Designing a minibinder against an Acidobacteriota HEAT repeat protein

The site on this HEAT repeat domain-containing protein, from an Acidobacteriota bacterium, mixes small and large hydrophobic side chains with acidic and basic ones on a mostly helical surface. A binder has to cover nonpolar surface without stranding charged groups away from water or a partner. The structures and binding effects described here may be plausible, but all are computed and none is measured.

Target sequence: MTWTGQLDQPSGEVVAALLDALMHDPNVNVRLATIDALERFATREEVKRGTIQAVQRQPSPLVQIALIDFMVKTNERESVPALQRLAMDPQVNDAVRARAAWGLQQLG

Starting binder, 66 residues: SSIFAGMSPEEMRDFVLVLIAWLDALEGGERAEREFRRRLRRFRRTHPALYERLRELFERLLAELQ

The starting design has no reliably predicted placement on the target. Each round makes substitutions in the parent, the best binder so far, and is judged against it.

Round 1. R13W, in the binder's first helix, is expected to give a stronger binder. The model now settles on a pose, with the tryptophan lying against target N29 and V30. Its broad ring probably offers the valine a better packing surface than a flexible, charged arginine does. This variant becomes the parent.

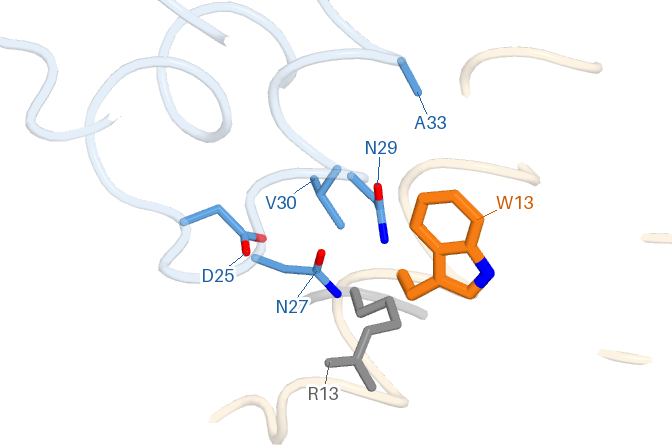
R13W near target D25, N29 and V30, with the old side chain gray, the new one orange and target residues blue. Each close-up shows one of several predicted models, with close polar atoms joined by dashes; the description keeps to bonds found in a majority of the models.

Round 2. With V16L, also in the first helix, the design is expected to be a weaker binder. The parent's valine rests on target V30, whereas the variant cannot be placed with confidence. Both side chains are hydrophobic, so leucine's extra length or different branching is the likely difficulty. The parent stays.

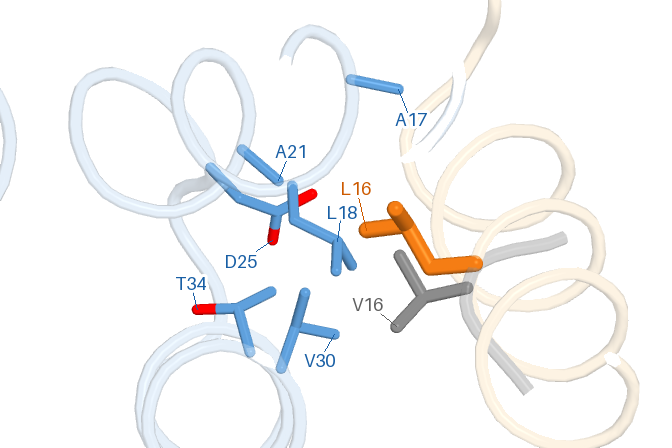
V16L with target L18, A21 and V30.

Round 3. A much weaker binder is expected from R60Y, in the third helix. The arginine forms a salt bridge with target E13 and a hydrogen bond to the backbone of target D8. Tyrosine has no positive charge to pair with the glutamate, which may be why no dependable pose remains. Arginine is retained.

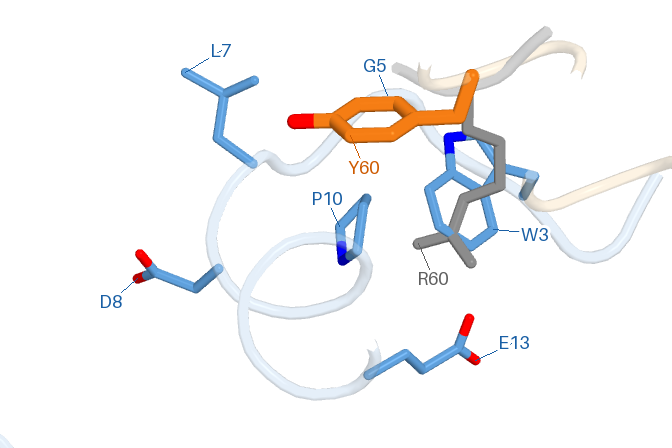
R60Y with target D8, P10 and E13.

Round 4. L23A/L61I is expected to bind far more weakly and is dropped. In the parent, first-helix L23 touches target V14 and F41, and third-helix L61 also meets that valine. The variant's placement is uncertain. Alanine removes hydrophobic bulk and isoleucine moves a branch closer to the backbone, but this round cannot separate their effects.

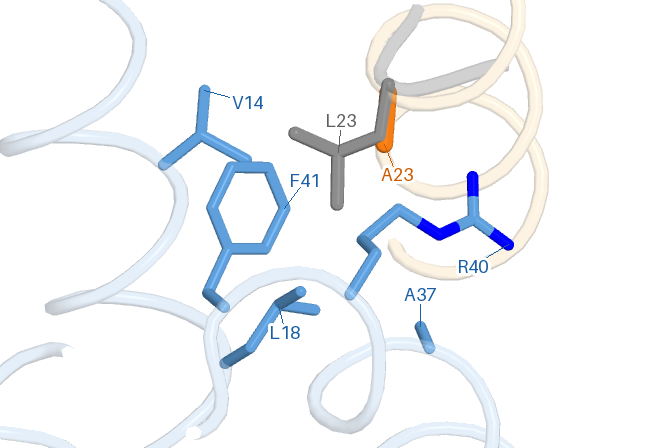
L23A near target V14 and F41, with the variant laid onto the parent's pose.

Round 5. L19E, in the first helix, is expected to make a much weaker binder. The leucine sits against target V14 and L18, and with glutamate the model finds no convincing arrangement. A carboxylate here would probably have to shed water without gaining a polar partner. The parent is kept.

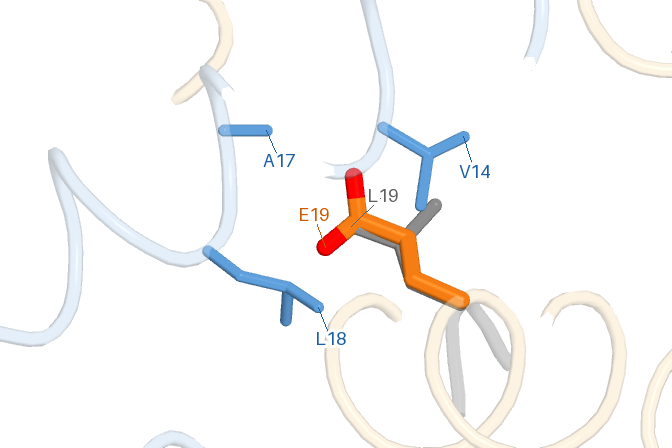
L19E with target V14, A17 and L18.

Round 6. L26I leaves the expected binding strength about the same. Neither side chain at this first-helix position makes a consistent contact with the target, so the change in shape apparently matters little. It is not carried forward.

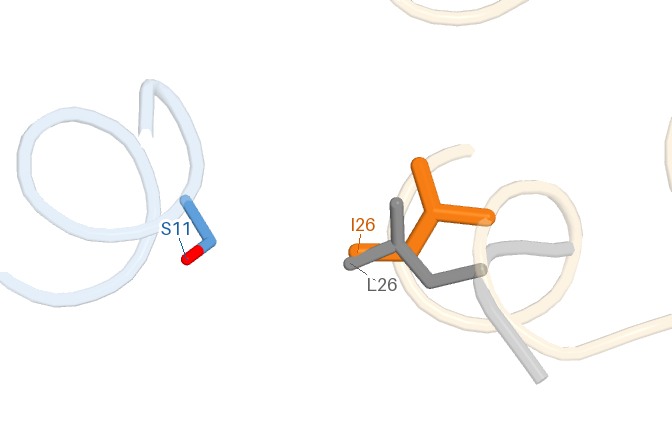
L26I with target S11.

Round 7. The L23G variant is expected to be a far weaker binder and is discarded. Glycine removes the side chain that meets target V14 and F41, and the pose becomes uncertain. Lost packing would explain both this result and round 4, although glycine may also destabilize the binder's helix.

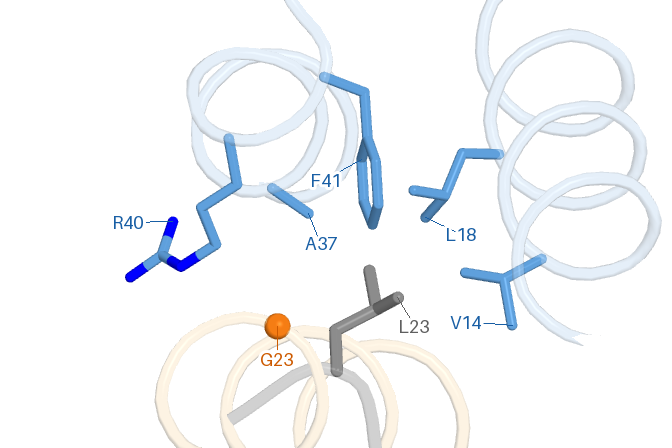
L23G with target V14, L18 and F41.

Round 8. W13T is expected to yield a much stronger binder and becomes the parent. The ring's packing against target N29 and V30 gives way to hydrogen bonds with target D25, involving the binder's backbone as well as the threonine. Binder V16 gains contact with target A21, and binder I20 with target T34, while binder L19 leaves target L18 and binder W22 leaves target S11. A small polar residue seems to suit the aspartate and let the helix seat better than either arginine or tryptophan allows.

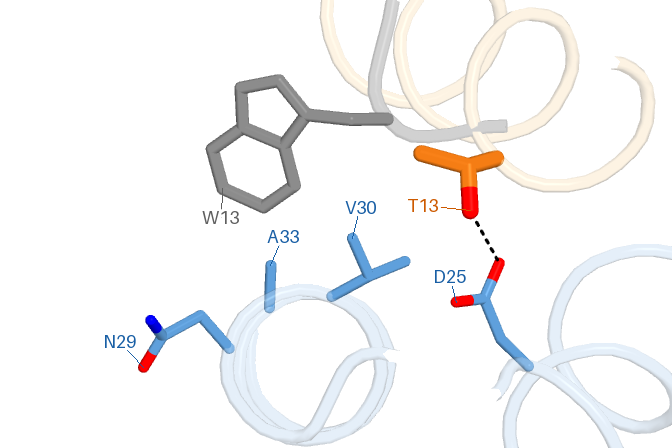
W13T with target D25, N29 and V30.

Round 9. Little change in binding is expected from L19I. Isoleucine covers target V14 as leucine does, suggesting that either aliphatic shape fits. Elsewhere, binder I3 moves from target A17 to E13, and binder V16 loses target V30. The parent keeps its leucine.

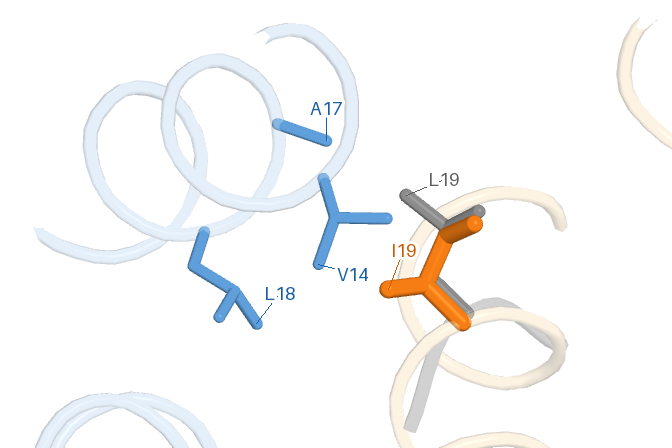
L19I with target V14, A17 and L18.

Round 10. I20H/W22Y, both in the first helix, is expected to be a much weaker binder. Binder I20 lies against target L18, A33 and T34; histidine keeps A33, reaches A37 and hydrogen-bonds to D36, but leaves L18 and T34. At binder position 22, tyrosine keeps target V14 and trades P10 for S11. Binder T13 also loses its hydrogen bonds to target D25. The new polar contact apparently cannot repay these losses, though neither substitution is tested alone. Both are dropped.

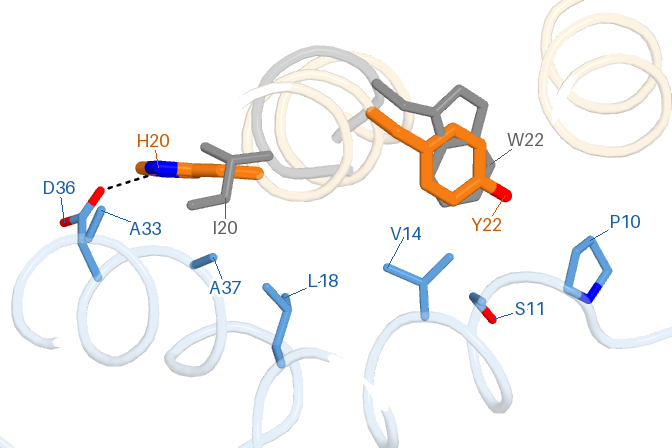
I20H/W22Y with target P10, V14, L18, A33 and D36.

Round 11. A weaker binder is expected with I3L/E27V, so the parent stands. In the binder's N-terminal loop, I3 rests on target A17, while leucine only grazes A17 and E13. In the first helix, valine cannot reproduce the salt bridge from binder E27 to target R40. Binder T13 also loses its backbone hydrogen bond to target D25. The missing charge pair is a plausible cause, but the loop change may contribute.

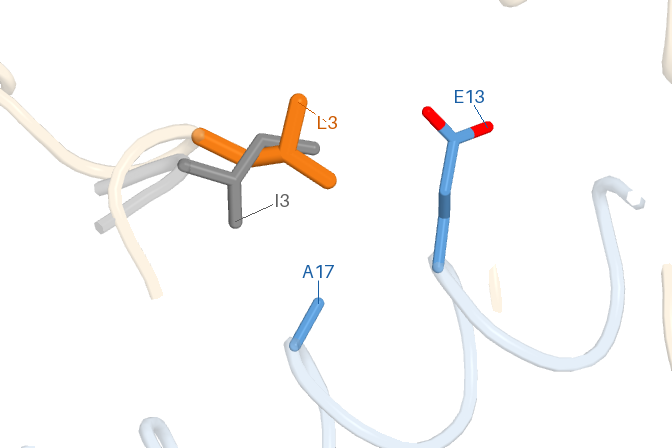
I3L with target E13 and A17.

Round 12. F4V/M12K is expected to be a far stronger binder and is the new parent. In the N-terminal loop, valine keeps phenylalanine's contacts with target A17 and D20 but gives up A21. In the first helix, lysine replaces methionine's packing on target H24 and D25 with a salt bridge to target D20. Binder F15 now meets target A17, and binder V16 meets target L18, while binder S2 loses a hydrogen bond to target D20. The charge pair and the smaller loop residue may both help, and the credit cannot be divided.

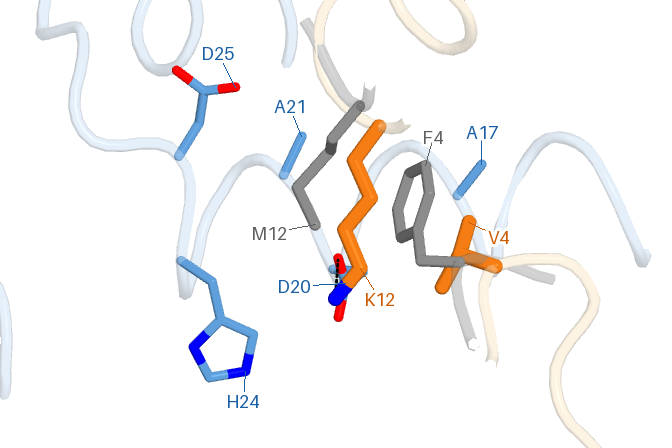
F4V/M12K with target A17, D20, A21, H24 and D25.

Round 13. With L26K/L57E, the expectation is a weaker binder, and neither change is kept. Binder L26 only brushes target M1, and lysine finds no lasting partner. Third-helix L57 rests on target P10, a contact that glutamate loses, and the pose shifts. Giving up nonpolar cover for the proline seems the likelier cost, though the lysine is not tested separately.

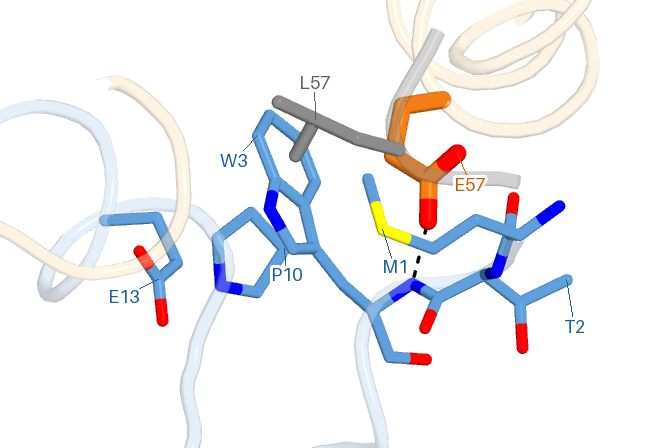
L57E with target W3, P10 and E13.

Round 14. L17A/L19F is expected to weaken binding greatly and is dropped. In the first helix, L17 has no persistent target contact and L19 sits on target V14; the variant has no trustworthy pose. Phenylalanine may be too bulky where leucine and isoleucine fit, but an effect of the alanine cannot be excluded.

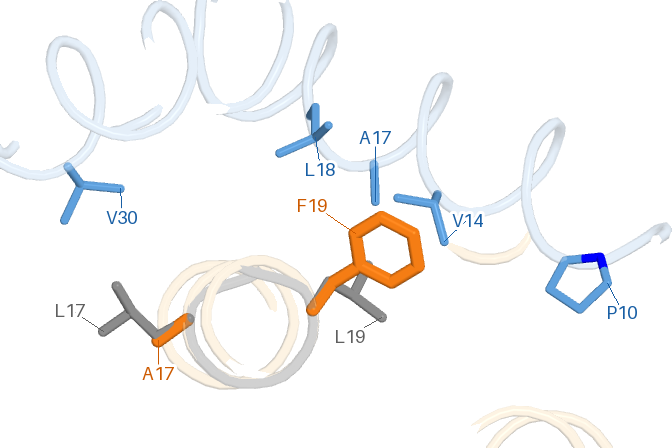
L17A/L19F near target V14, L18 and V30, with the variant laid onto the parent's pose.

Round 15. L17Y is expected to give a weaker binder. Tyrosine reaches target V30, which the leucine does not, but binder V16 loses target L18 and binder I20 loses target T34. The ring may prop the helix away from the surface, gaining a contact at its neighbors' expense. Leucine stays.

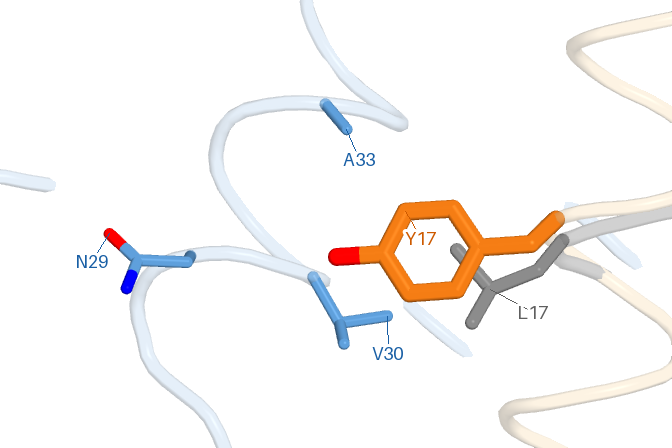
L17Y with target N29, V30 and A33.

Round 16. E64Q, late in the third helix, is expected to bind about as well as the parent. Glutamate skims target W3, and glutamine skims target Q6 and P10. With so little contact, the charge seems unimportant. The parent is unchanged.

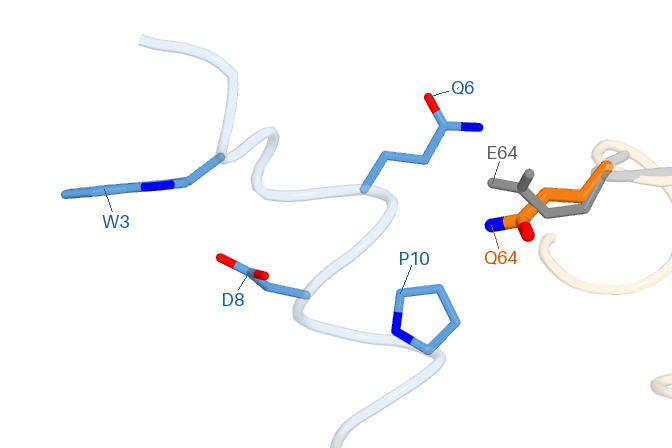
E64Q with target W3, Q6 and P10.

Round 17. For R39A/E64A, expected binding is again essentially unchanged. Binder position 39, in the second helix, makes no stable target contact in either form, and A64 only just reaches target Q6 and L7. Both positions appear peripheral, and neither substitution is adopted.

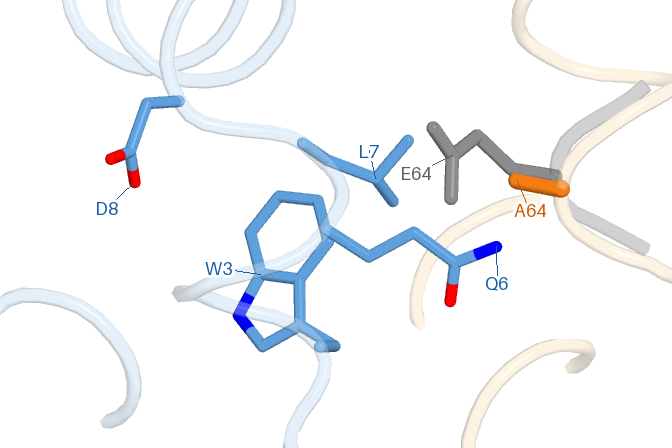
E64A with target W3, Q6 and L7.

Round 18. The D24N/L61Q design is expected to be a weaker binder and is set aside. In the first helix, asparagine reduces the salt bridge between binder D24 and target R40 to a hydrogen bond. Binder L61 has only glancing contact with target P10, whereas glutamine lies against it and hydrogen-bonds to the backbone of target S11. The pose shifts: binder L57 gains target E13 and V14, but binder F15 leaves target A17 and binder L19 leaves target V14. Either the lost charge or the displacement could account for the result.

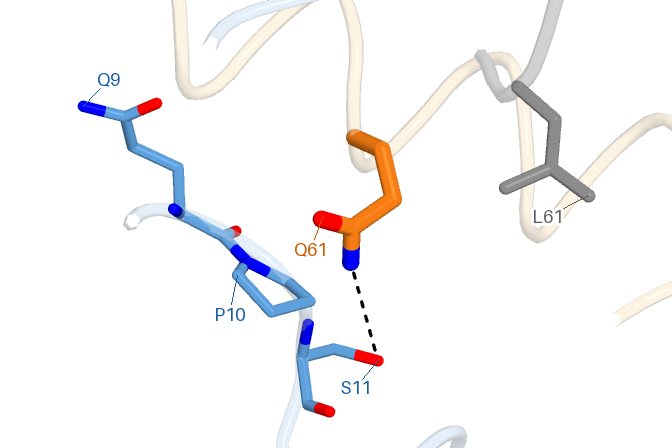
L61Q near target Q9, P10 and S11, with the old binder laid onto the new pose.

The best design overall comes from round 12 and differs from the start by F4V/M12K/R13T. It has a confidently predicted interface and is expected to be a much stronger binder than the starting design.

Final binder: SSIVAGMSPEEKTDFVLVLIAWLDALEGGERAEREFRRRLRRFRRTHPALYERLRELFERLLAELQ

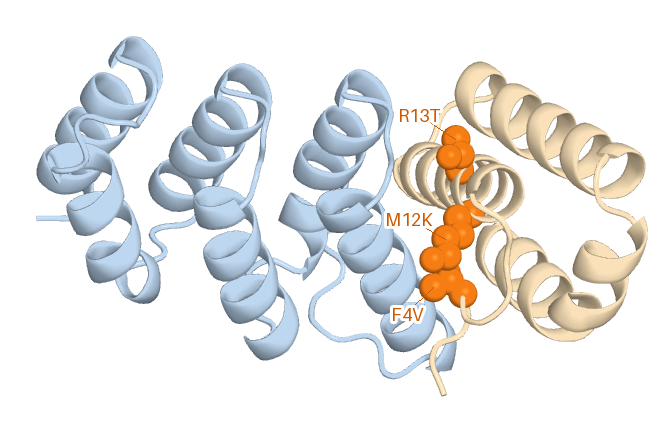
The final complex, with the target pale blue, the binder pale orange and the side chains that differ from the start as orange spheres.

The predictions favor a first helix that lays fitted hydrophobic side chains along the target's nonpolar surface. Binder V16 meets target L18 and A21, leucine or isoleucine at binder position 19 covers target V14, binder I20 meets target L18, A33 and T34, and binder L23 meets target R40 and F41. Binder F15, W22 and L57 extend this cover to target A17, W3 and P10, with a compact V4 beside target A17 and D20.

Around that core, the predictions favor complementary polar groups: threonine at binder position 13 for target D25, lysine at 12 for target D20, arginine at 60 for target E13, and acids at 24 and 27 for target R40. The support for binder positions 4, 12, 20, 22, 24, 27 and 57 comes only from paired substitutions, so it is less direct. Binder positions 26, 39 and 64 tolerate at least some change.

The predictions disfavor lengthening binder V16, putting an acid at 19, stripping the side chain from 23, placing a bulky ring at 17 and removing the positive charge at 60. A new contact is a poor trade when it unseats the packing that the first helix already has.